# Reading a Copper Protein's Surface, One Mutation at a Time

The target is a blue (type 1) copper domain-containing protein from Hyphomicrobiales, a member of a family known for carrying electrons. The surface covered here is mostly loops. Phe9 and Phe78 offer aromatic, greasy ground, with Pro75, His76 and Pro77 alongside. Ala31 and Ser32 form a smaller, partly polar patch, Gln8 lies at the border, and Arg51 and Lys80 add positive charge.

Target sequence: MPVVEISQFKYNPPDLVIEVGDAVEWINRDASGHTATRIAAPTFDTGPLARNETSRAITFPSASDAAGFEYFCSPHPFMKGRIIVTLPGTNSASYSLSAATAHHEHLQSEE

The binder is an 80-residue minibinder that meets this surface with its first two helices. On helix 1, Glu10, His13, Ile14 and Glu17 face the Pro75–Lys80 stretch. On helix 2, Asp28, Leu29, Asp32, Ile35, Leu36 and Leu39 cover the rest.

Starting binder sequence: QSKEYIIYKEIMHINKEFRKALKSGDEDLKLDAFILNDLFEDKLEEISEDKDSEMYKVLSKVYEANKKEQEKFEKKLKAQ

The two are predicted to dock like this:
């Protein structure tokens, strides 16, 4: 299960890539309380996490676009993070941008 | 709203949290002020392309004032 660590008023990693159906937990390492809050769909909110507190697991049943699902810390909205949710297998698959571009441009190059 | 205005609002919020951290009775929360002023500097760099702007000049002065307040706090810690 992926875990996002909150430290020094930042989410670590700030951009997390997961697969559809994965769950995420946040753990706060700062003395200040923090949240992971998204008010647009799909909505979620860990609520305030005290120092060394781990959130409930939040499950992501649907893929995102490349921009991902943005979230922030409600008392500190300058703290921003993203969860990027991919279809199963794409996160572990080896994609080459060059190969994708060549396939698109040639149309004869079958994969 | 322009990207500069958004960054300005974020800097103002960071500065509010900086002052709150310095006034805290909790020493761990007071140490957050150092992190918050580093974030202030990072955001100020995002708008530094126009260093002649009045906004950049004002915010730079606030940043430098914050550094001086941090120095006072650091001296008190070392005197313990």
């Amino acid at each position: 299960m992926p875990v996002v660590e909150i430290s020094q008023f930042k989410y670590n990693p700030p951009d997390l890539v997961i697969e559809v159906g994965d769950a995420v937990e946040w753990i706060n390492r700062d003395a200040s309380g923090h949240t992971a809050t998204r008010i647009a769909a799909p909505t979620f909110d860990t609520g305030p996490l005290a120092r060394n507190e781990t959130s409930r697991a939040i499950t992501f049943p649907s893929a995102s676009d490349a921009a991902g699902f943005e979230y922030f810390c409600s008392p500190h909205p300058f703290m921003k993070g993203r969860i990027i949710v991919t279809l199963p297998g794409t996160n572990s698959a080896s994609y080459s941008l060059s190969a994708a571009t060549a396939h698109h441009e040639h149309l004869q190059s079958e994969e | 709203q322009s990207k500069e205005y958004i960054i300005y609002k974020e800097i103002m919020h960071i500065n509010k949290e900086f002052r709150k951290a310095l006034k805290s009775g909790d020493e761990d929360l007071k140490l957050d002020a150092f992190i918050l002023n580093d974030l202030f500097e990072d955001k100020l760099e995002e708008i530094s392309e126009d260093k002649d702007s009045e906004m950049y000049k004002v915010l730079s002065k606030v940043y430098e004032a914050n550094k001086k307040e941090q120095e006072k706090f650091e001296k008190k810690l070392k005197a313990q």

Structures and outcomes here are all computed; nobody has measured binding. Each step mutates the best design so far, called the reference.

## Glutamate 17 to arginine, leucine 29 to valine

What happens to binding of the target when the binder carries glutamate 17 to arginine and leucine 29 to valine? On helix 1, Glu17 rests against the target's His76; on helix 2, Leu29 covers Ala31 and Ser32.

Binding is predicted to deteriorate badly, and the reference stays. The model finds no docked arrangement it trusts. Arginine reverses the charge beside His76 and valine is smaller than leucine, so either could plausibly hurt; the pair cannot say which does.

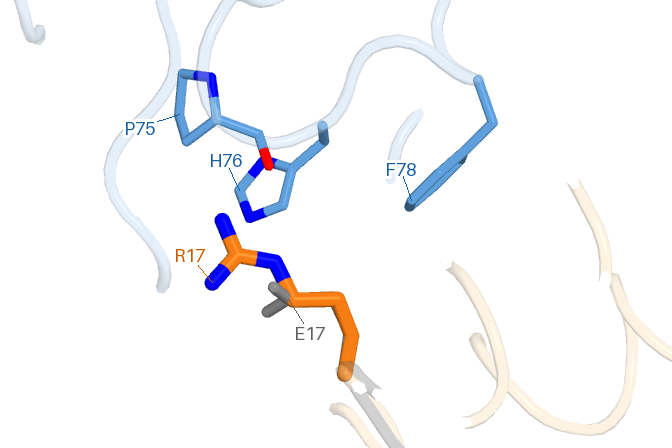
Glutamate 17 to arginine in orange over the old side chain in gray, laid onto the earlier design's pose, with the target's Pro75, His76 and Phe78 in blue. Dashes in these pictures mark polar contacts in a single prediction; only those that persist from model to model count as bonds in the text.

## Glutamate 17 to serine, leucine 39 to glycine

Does combining glutamate 17 to serine with leucine 39 to glycine weaken binding? Glu17 still sits on His76, while Leu39, on helix 2, packs against Phe9 and Phe78.

Yes, by a wide margin in the prediction, so the reference is kept. The interface is no longer modelled with confidence. Glycine has no side chain to cover two aromatic rings, a likely part of the loss, though serine may contribute.

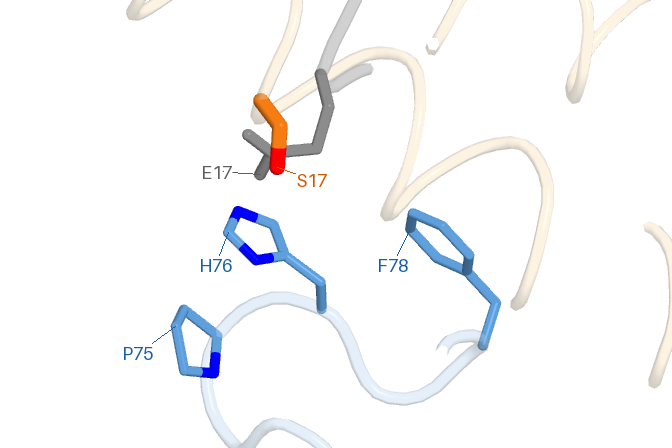
Glutamate 17 to serine, shown with the target's Pro75, His76 and Phe78.

## Glutamate 10 to leucine, aspartate 32 to glutamate

What would you expect glutamate 10 to leucine and aspartate 32 to glutamate to do to the strength of binding, if anything? Glu10, on helix 1, packs on Phe78 and forms a salt bridge with the target's Lys80. Asp32, on helix 2, touches Phe9 and hydrogen-bonds to Ser32.

Probably weaken it, and the computed drop is large; the reference is unchanged. No reliable pose remains. Leucine cannot pair with Lys80's charge, and glutamate is longer than aspartate, but the two effects are not separated.

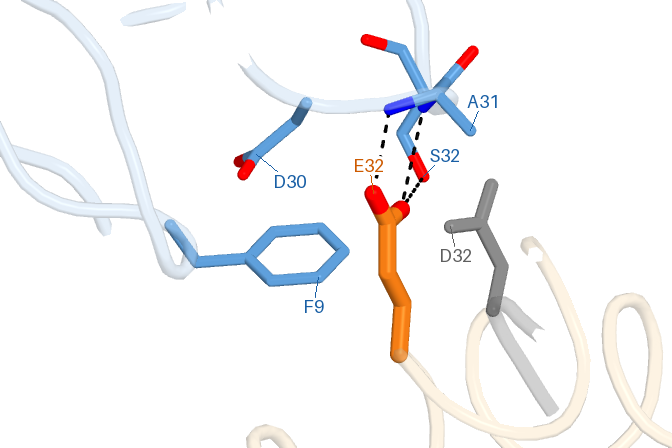
Aspartate 32 to glutamate, shown with the target's Phe9, Asp30, Ala31 and Ser32.

## Isoleucine 14 to tyrosine, aspartate 32 to leucine

Predict the consequence of isoleucine 14 to tyrosine and aspartate 32 to leucine for target engagement. Ile14, on helix 1, packs on Phe78; Asp32 has the Phe9 and Ser32 contacts just described.

Much weaker engagement is predicted, and the mutations are dropped. The model again loses confidence in the docking. Leucine cannot hydrogen-bond to Ser32 through its side chain, and tyrosine is bulkier than isoleucine; either might be to blame.

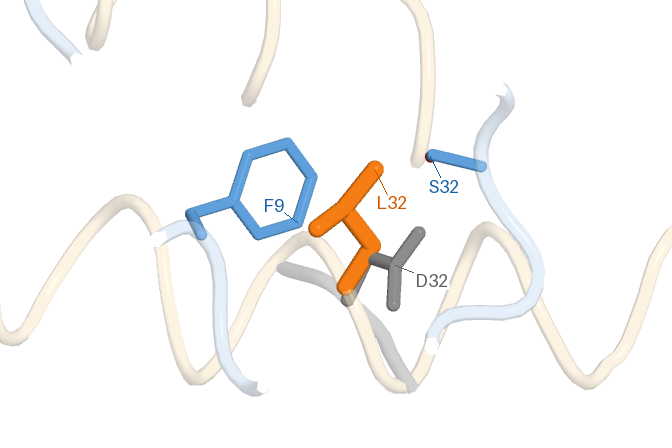
Aspartate 32 to leucine, laid onto the earlier design's pose, with the target's Phe9 and Ser32.

## Leucine 29 to glutamine, lysine 75 to alanine

What are leucine 29 to glutamine and lysine 75 to alanine likely to do to binding? Leu29 covers Ala31 and Ser32. Lys75, on helix 3, has no steady contact with the target.

They are likely to diminish it, a plain predicted loss, and the reference stands. Gln29 keeps only a marginal touch on Ala31, and Ala75 touches nothing. Glu17 gains packing on Phe78, evidently not enough to compensate. Polar glutamine probably suits the Ala31 patch less well than leucine, though the mutations were made together.

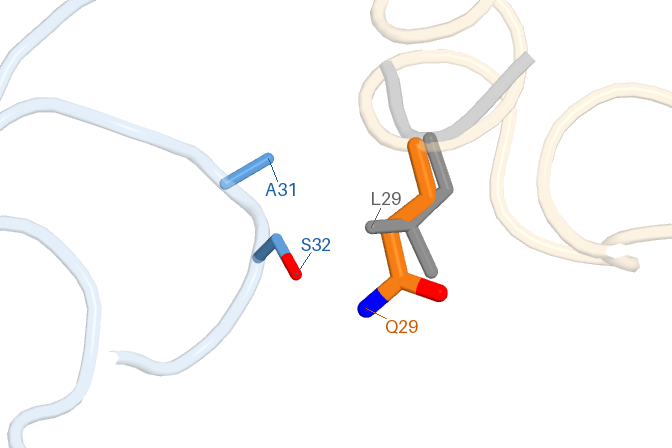
Leucine 29 to glutamine, shown with the target's Ala31 and Ser32.

## Leucine 39 to glutamate

What happens to binding when the binder carries leucine 39 to glutamate alone? Leu39 packs on Phe9 and Phe78.

Binding is predicted to deteriorate greatly, so leucine stays. The model offers no dependable pose. With a single mutation the blame is clear: the likely reason is that a charged side chain is poorly matched to two greasy rings.

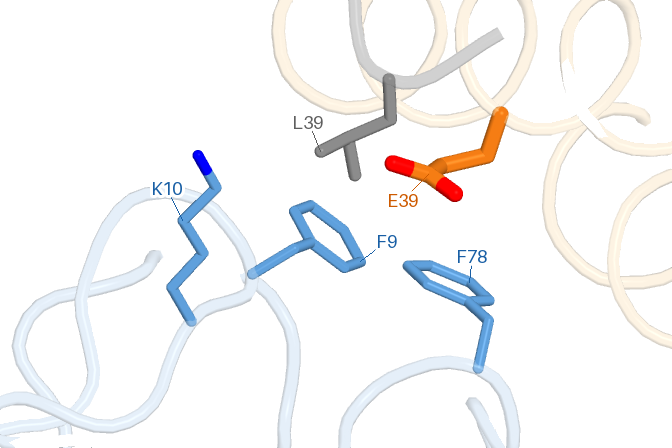
Leucine 39 to glutamate, shown with the target's Phe9, Lys10 and Phe78.

## Aspartate 32 to proline, leucine 36 to isoleucine

Do aspartate 32 to proline and leucine 36 to isoleucine weaken binding? Asp32 serves Phe9 and Ser32; Leu36, one helical turn along, packs on Phe9 and Phe78.

Yes, severely, according to the prediction, and neither is carried forward. The docked arrangement becomes uncertain. Proline tends to disrupt helices and cannot replace aspartate's hydrogen bond, so it is the easier suspect, but isoleucine is not cleared.

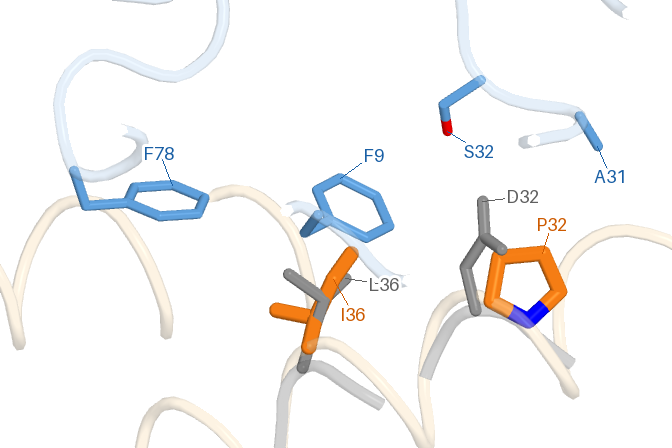
Aspartate 32 to proline and leucine 36 to isoleucine, laid onto the earlier design's pose, with the target's Phe9, Ala31, Ser32 and Phe78.

## Histidine 13 to leucine, serine 24 to threonine

What would you expect histidine 13 to leucine and serine 24 to threonine to do to the strength of binding? His13, on helix 1, hydrogen-bonds to the backbone of the target's Pro75 and packs on Pro77 and Phe78. Ser24, in a loop, makes no steady contact.

Probably strengthen it: the prediction is plainly better, and this design becomes the reference. Leu13 packs on Pro77, and Thr24 still touches nothing. Glu17 gains a hydrogen bond to His76, while Asp32 loses its bond to Ser32. Greasy leucine may suit Pro77, but the contacts alone don't settle why the pair helps.

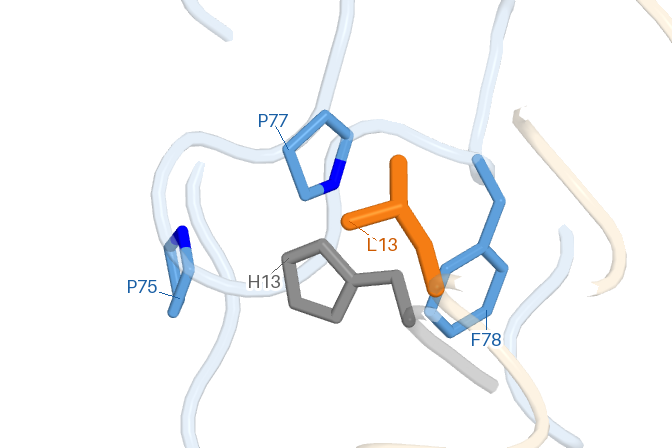
Histidine 13 to leucine, shown with the target's Pro75, Pro77 and Phe78.

## Leucine 13 to arginine, aspartate 28 to glutamate

Predict the consequence of leucine 13 to arginine and aspartate 28 to glutamate for target engagement. Leu13 now packs on Pro77. Asp28, at the start of helix 2, only grazes Ala31 and Arg51 in this reference.

Far weaker engagement is predicted, and the reference holds. No trustworthy pose emerges. Putting a charge where leucine met Pro77 is a plausible cause; glutamate's share is unknown.

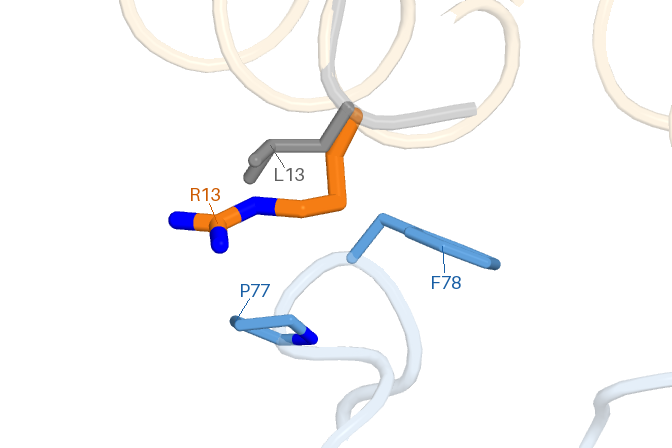
Leucine 13 to arginine, laid onto the earlier design's pose, with the target's Pro77 and Phe78.

## Leucine 13 to glutamate, isoleucine 14 to histidine

What are leucine 13 to glutamate and isoleucine 14 to histidine likely to do to binding? The two neighbours pack on Pro77 and Phe78 respectively.

They are likely to diminish it, with a large computed loss, so both are discarded. The model cannot place the binder confidently. Two greasy side chains give way to polar ones, which probably costs packing, without showing which matters more.

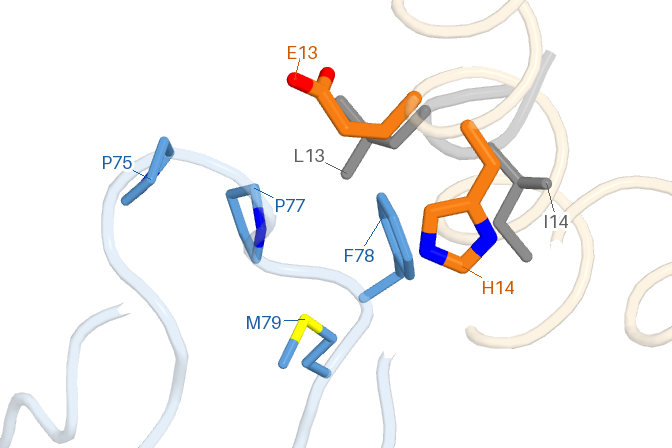
Leucine 13 to glutamate and isoleucine 14 to histidine, laid onto the earlier design's pose, with the target's Pro75, Pro77, Phe78 and Met79.

## Aspartate 32 to valine

What happens to binding when aspartate 32 becomes valine, with nothing else changed? In the current reference Asp32 packs on Phe9, without its earlier hydrogen bond to Ser32.

Binding is predicted to deteriorate sharply, and aspartate is retained. Confidence in the pose disappears. Valine is neither charged nor able to hydrogen-bond through its side chain, so a polar group is probably needed here.

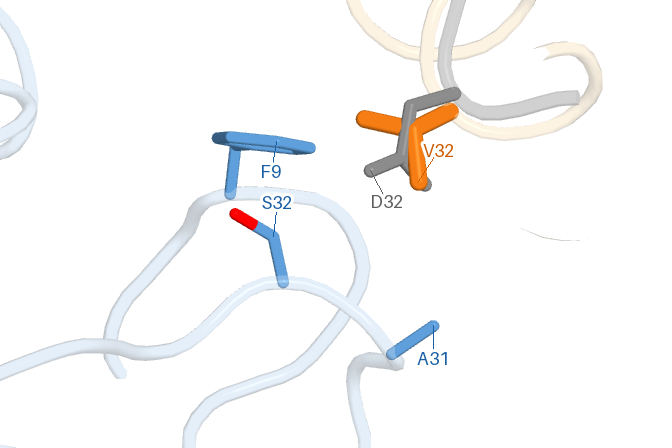
Aspartate 32 to valine, laid onto the earlier design's pose, with the target's Phe9, Ala31 and Ser32.

## Leucine 29 to methionine

Does leucine 29 to methionine weaken binding? Leu29 packs on Ala31 and Ser32.

Yes, and the predicted loss is large; leucine remains. Met29 still packs on Ala31 but not on Ser32. Nearby, the binder's Asp32 leaves Phe9, packs on Ala31, hydrogen-bonds to that residue's backbone, and comes close to the target's Asp30. Two negative charges near each other probably add to the cost.

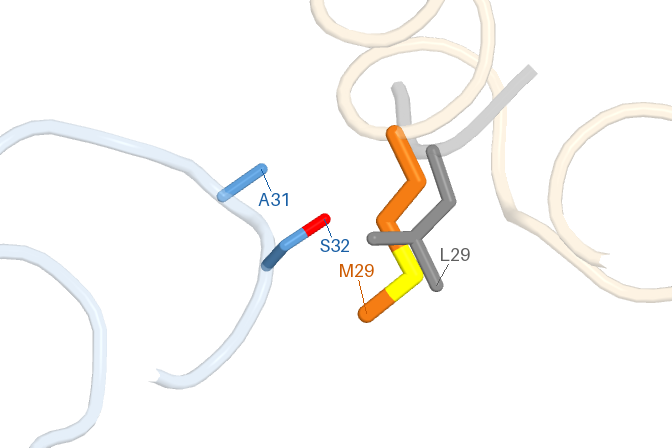
Leucine 29 to methionine, shown with the target's Ala31 and Ser32.

## Leucine 36 to methionine

What would you expect leucine 36 to methionine to do to the strength of binding? Leu36 packs on Phe9 and Phe78.

Probably strengthen it, a plain predicted gain, and the mutation joins the reference. Met36 is modelled packing on Phe9 only, while neighbouring Ile35 now reaches Phe9 too. Methionine's flexible, greasy chain may adapt well to the aromatic ring.

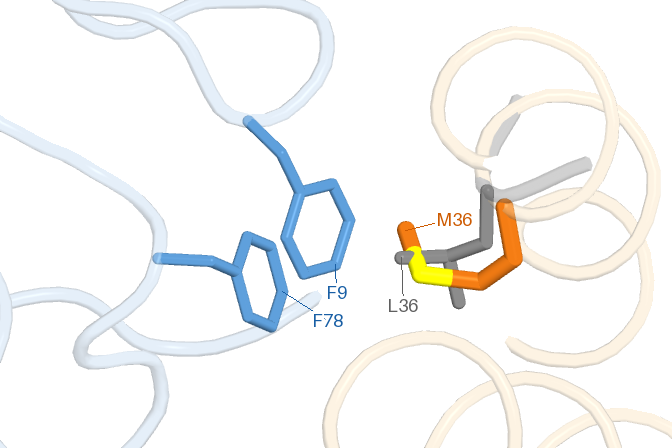
Leucine 36 to methionine, shown with the target's Phe9 and Phe78.

## Glutamate 10 to aspartate, alanine 21 to leucine

Predict the consequence of glutamate 10 to aspartate and alanine 21 to leucine for target engagement. Glu10 packs on Phe78 and pairs with Lys80; Ala21, further along helix 1, has no steady contact.

Plainly stronger engagement is predicted, and both enter the reference. Asp10 keeps both of Glu10's contacts, and Leu21 lightly touches Phe9 and Ser32. Asp32 now hydrogen-bonds to Ser32's side chain and backbone, and Met36 also packs on Phe78. Leucine's extra greasy surface may help, but the gain belongs to the pair.

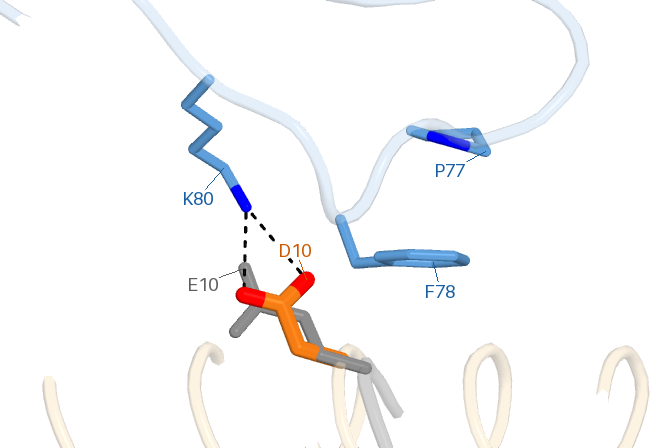
Glutamate 10 to aspartate, shown with the target's Pro77, Phe78 and Lys80.

## Leucine 13 to methionine, leucine 39 to lysine

What are leucine 13 to methionine and leucine 39 to lysine likely to do to binding? Leu13 now packs on Pro77 and Phe78, and Leu39 on Phe78.

They are likely to diminish it, heavily by the prediction, and the reference is untouched. The model has no firm pose to offer. Lysine's charge beside Phe78 is the likelier problem, though methionine cannot be excluded.

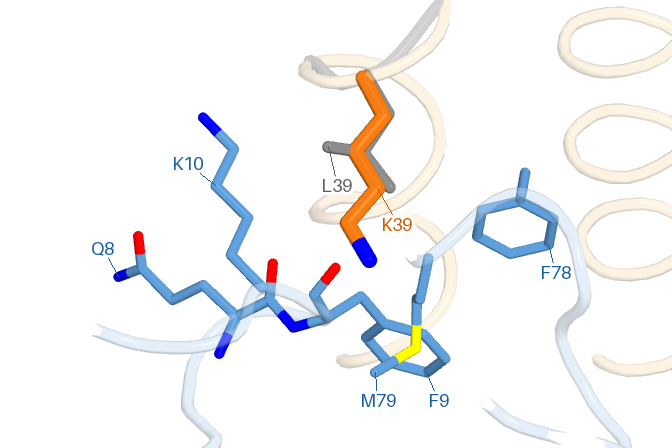
Leucine 39 to lysine, laid onto the earlier design's pose, with the target's Gln8, Phe9, Lys10, Phe78 and Met79.

## Aspartate 32 to isoleucine

What happens to binding when the binder carries aspartate 32 to isoleucine? Asp32 packs on Phe9 and hydrogen-bonds to both the side chain and backbone of Ser32.

Binding is predicted to deteriorate greatly, so aspartate stays. The docking is no longer modelled reliably. As with valine, the side chain can't form those hydrogen bonds, which probably matters.

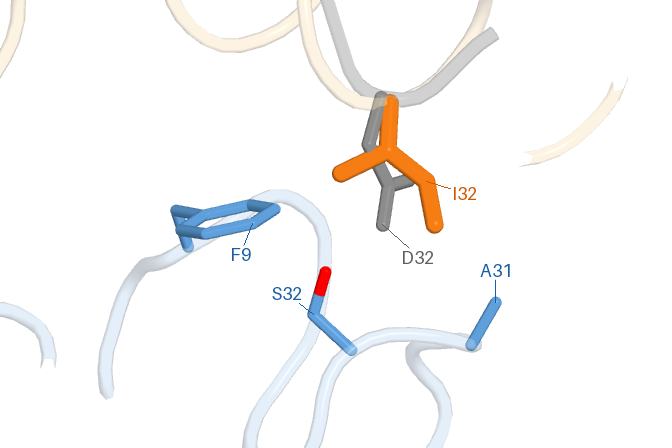
Aspartate 32 to isoleucine, laid onto the earlier design's pose, with the target's Phe9, Ala31 and Ser32.

## Glutamate 17 to leucine

Does glutamate 17 to leucine weaken binding? Glu17 packs on His76 and hydrogen-bonds to it.

Yes, with a large predicted loss, and glutamate is kept. Leu17 packs on Phe78 instead, and Met36 loses its own packing there. Leucine cannot hydrogen-bond to His76 through its side chain, so the swap probably trades away a useful polar contact.

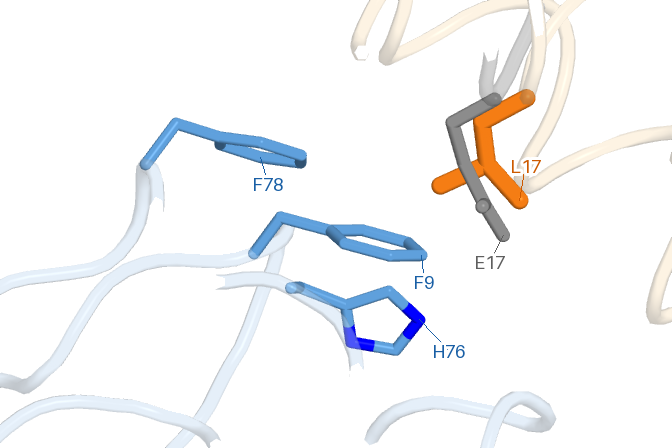
Glutamate 17 to leucine, shown with the target's Phe9, His76 and Phe78.

## Leucine 21 to isoleucine, methionine 36 to leucine

What would you expect leucine 21 to isoleucine and methionine 36 to leucine to do to the strength of binding? Leu21 lightly touches Phe9 and Ser32; Met36 packs on Phe9 and Phe78.

Probably weaken it, a plain predicted loss, and the reference stays. Leu36 keeps both phenylalanine contacts, but Ile21 has no steady one. Elsewhere, Asp28 loses its salt bridge with Arg51, Leu29 its packing on Ser32, and Leu39 its packing on Phe78. These losses fit the result without assigning it to either mutation.

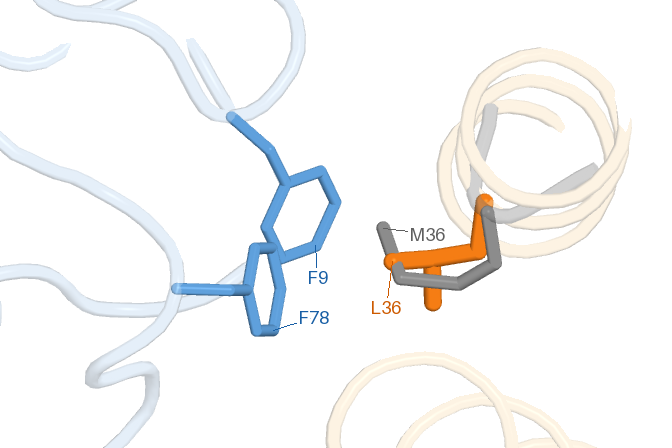
Methionine 36 to leucine, shown with the target's Phe9 and Phe78.

## Leucine 13 to isoleucine, isoleucine 35 to leucine

Predict the consequence of leucine 13 to isoleucine and isoleucine 35 to leucine for target engagement. Leu13 packs on Pro77 and Phe78, and Ile35, on helix 2, on Gln8 and Phe9.

Plainly weaker engagement is predicted, and neither is adopted. Both new residues keep their predecessors' contacts, yet Met36 and Leu39 lose their packing on Phe78. Changes of shape alone may disturb the neighbours, though which mutation does so is unclear.

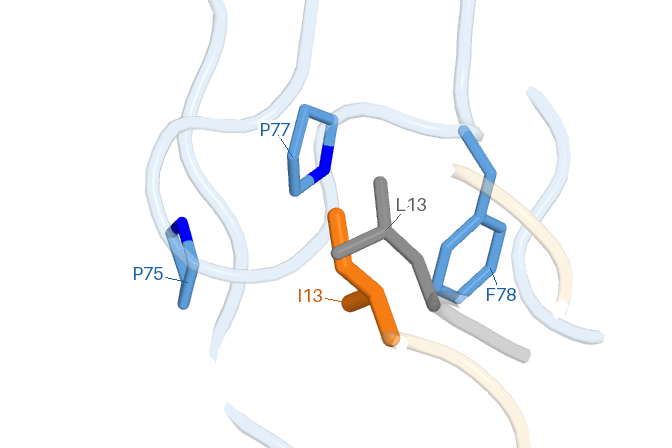
Leucine 13 to isoleucine, shown with the target's Pro75, Pro77 and Phe78.

## The design that comes out ahead

The overall best is the reference that gained aspartate 10 and leucine 21, on top of leucine 13, threonine 24 and methionine 36. It is predicted to be far better than the starting design, with a confidently modelled interface that also includes a salt bridge from the binder's Asp42 to the target's Lys10.

Final binder sequence: QSKEYIIYKDIMLINKEFRKLLKTGDEDLKLDAFIMNDLFEDKLEEISEDKDSEMYKVLSKVYEANKKEQEKFEKKLKAQ

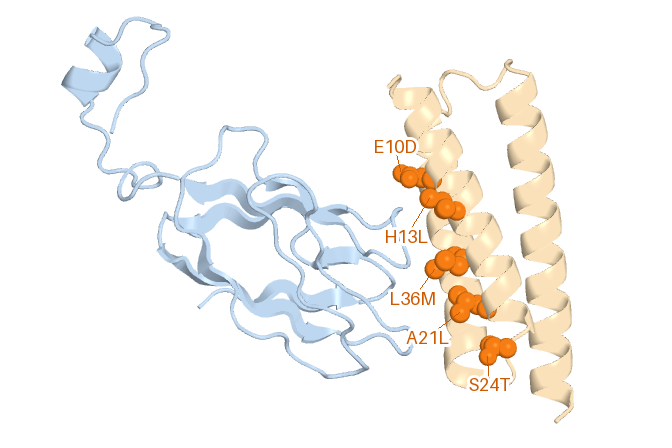
The whole final complex, target in pale blue and binder in pale orange, with the side chains that differ from the start as orange spheres.

## What this target wants from a binder

The predictions favor a greasy core over Phe9, Phe78 and Pro77, built from leucine 13, isoleucine 14, isoleucine 35, methionine 36 and leucine 39. Position 39 is the firmest case: glutamate alone costs a great deal, and glycine and lysine fail in company. At 36, methionine alone improves on leucine. At 13, leucine arrives in a winning pair, and arginine, glutamate, methionine and isoleucine all appear in losing ones. The evidence for 14 and 35 likewise comes only from pairs.

Around that core, specific polar residues are favored. Aspartate 32, beside Phe9 and Ser32, is the least replaceable: valine and isoleucine each fail alone, and glutamate, leucine and proline fail in pairs. Glutamate 17 suits His76, and leucine alone is much worse there. An acid at position 10 can pair with Lys80, and aspartate does so in the best design. Aspartate 28 can do the same with Arg51, though its evidence is thinner.

Leucine 29 fits the small Ala31 and Ser32 patch, where even methionine is predicted to cost a lot. What to avoid, then, is charge against the phenylalanines, purely greasy side chains at 17 and 32, and the assumption that similar residues are interchangeable.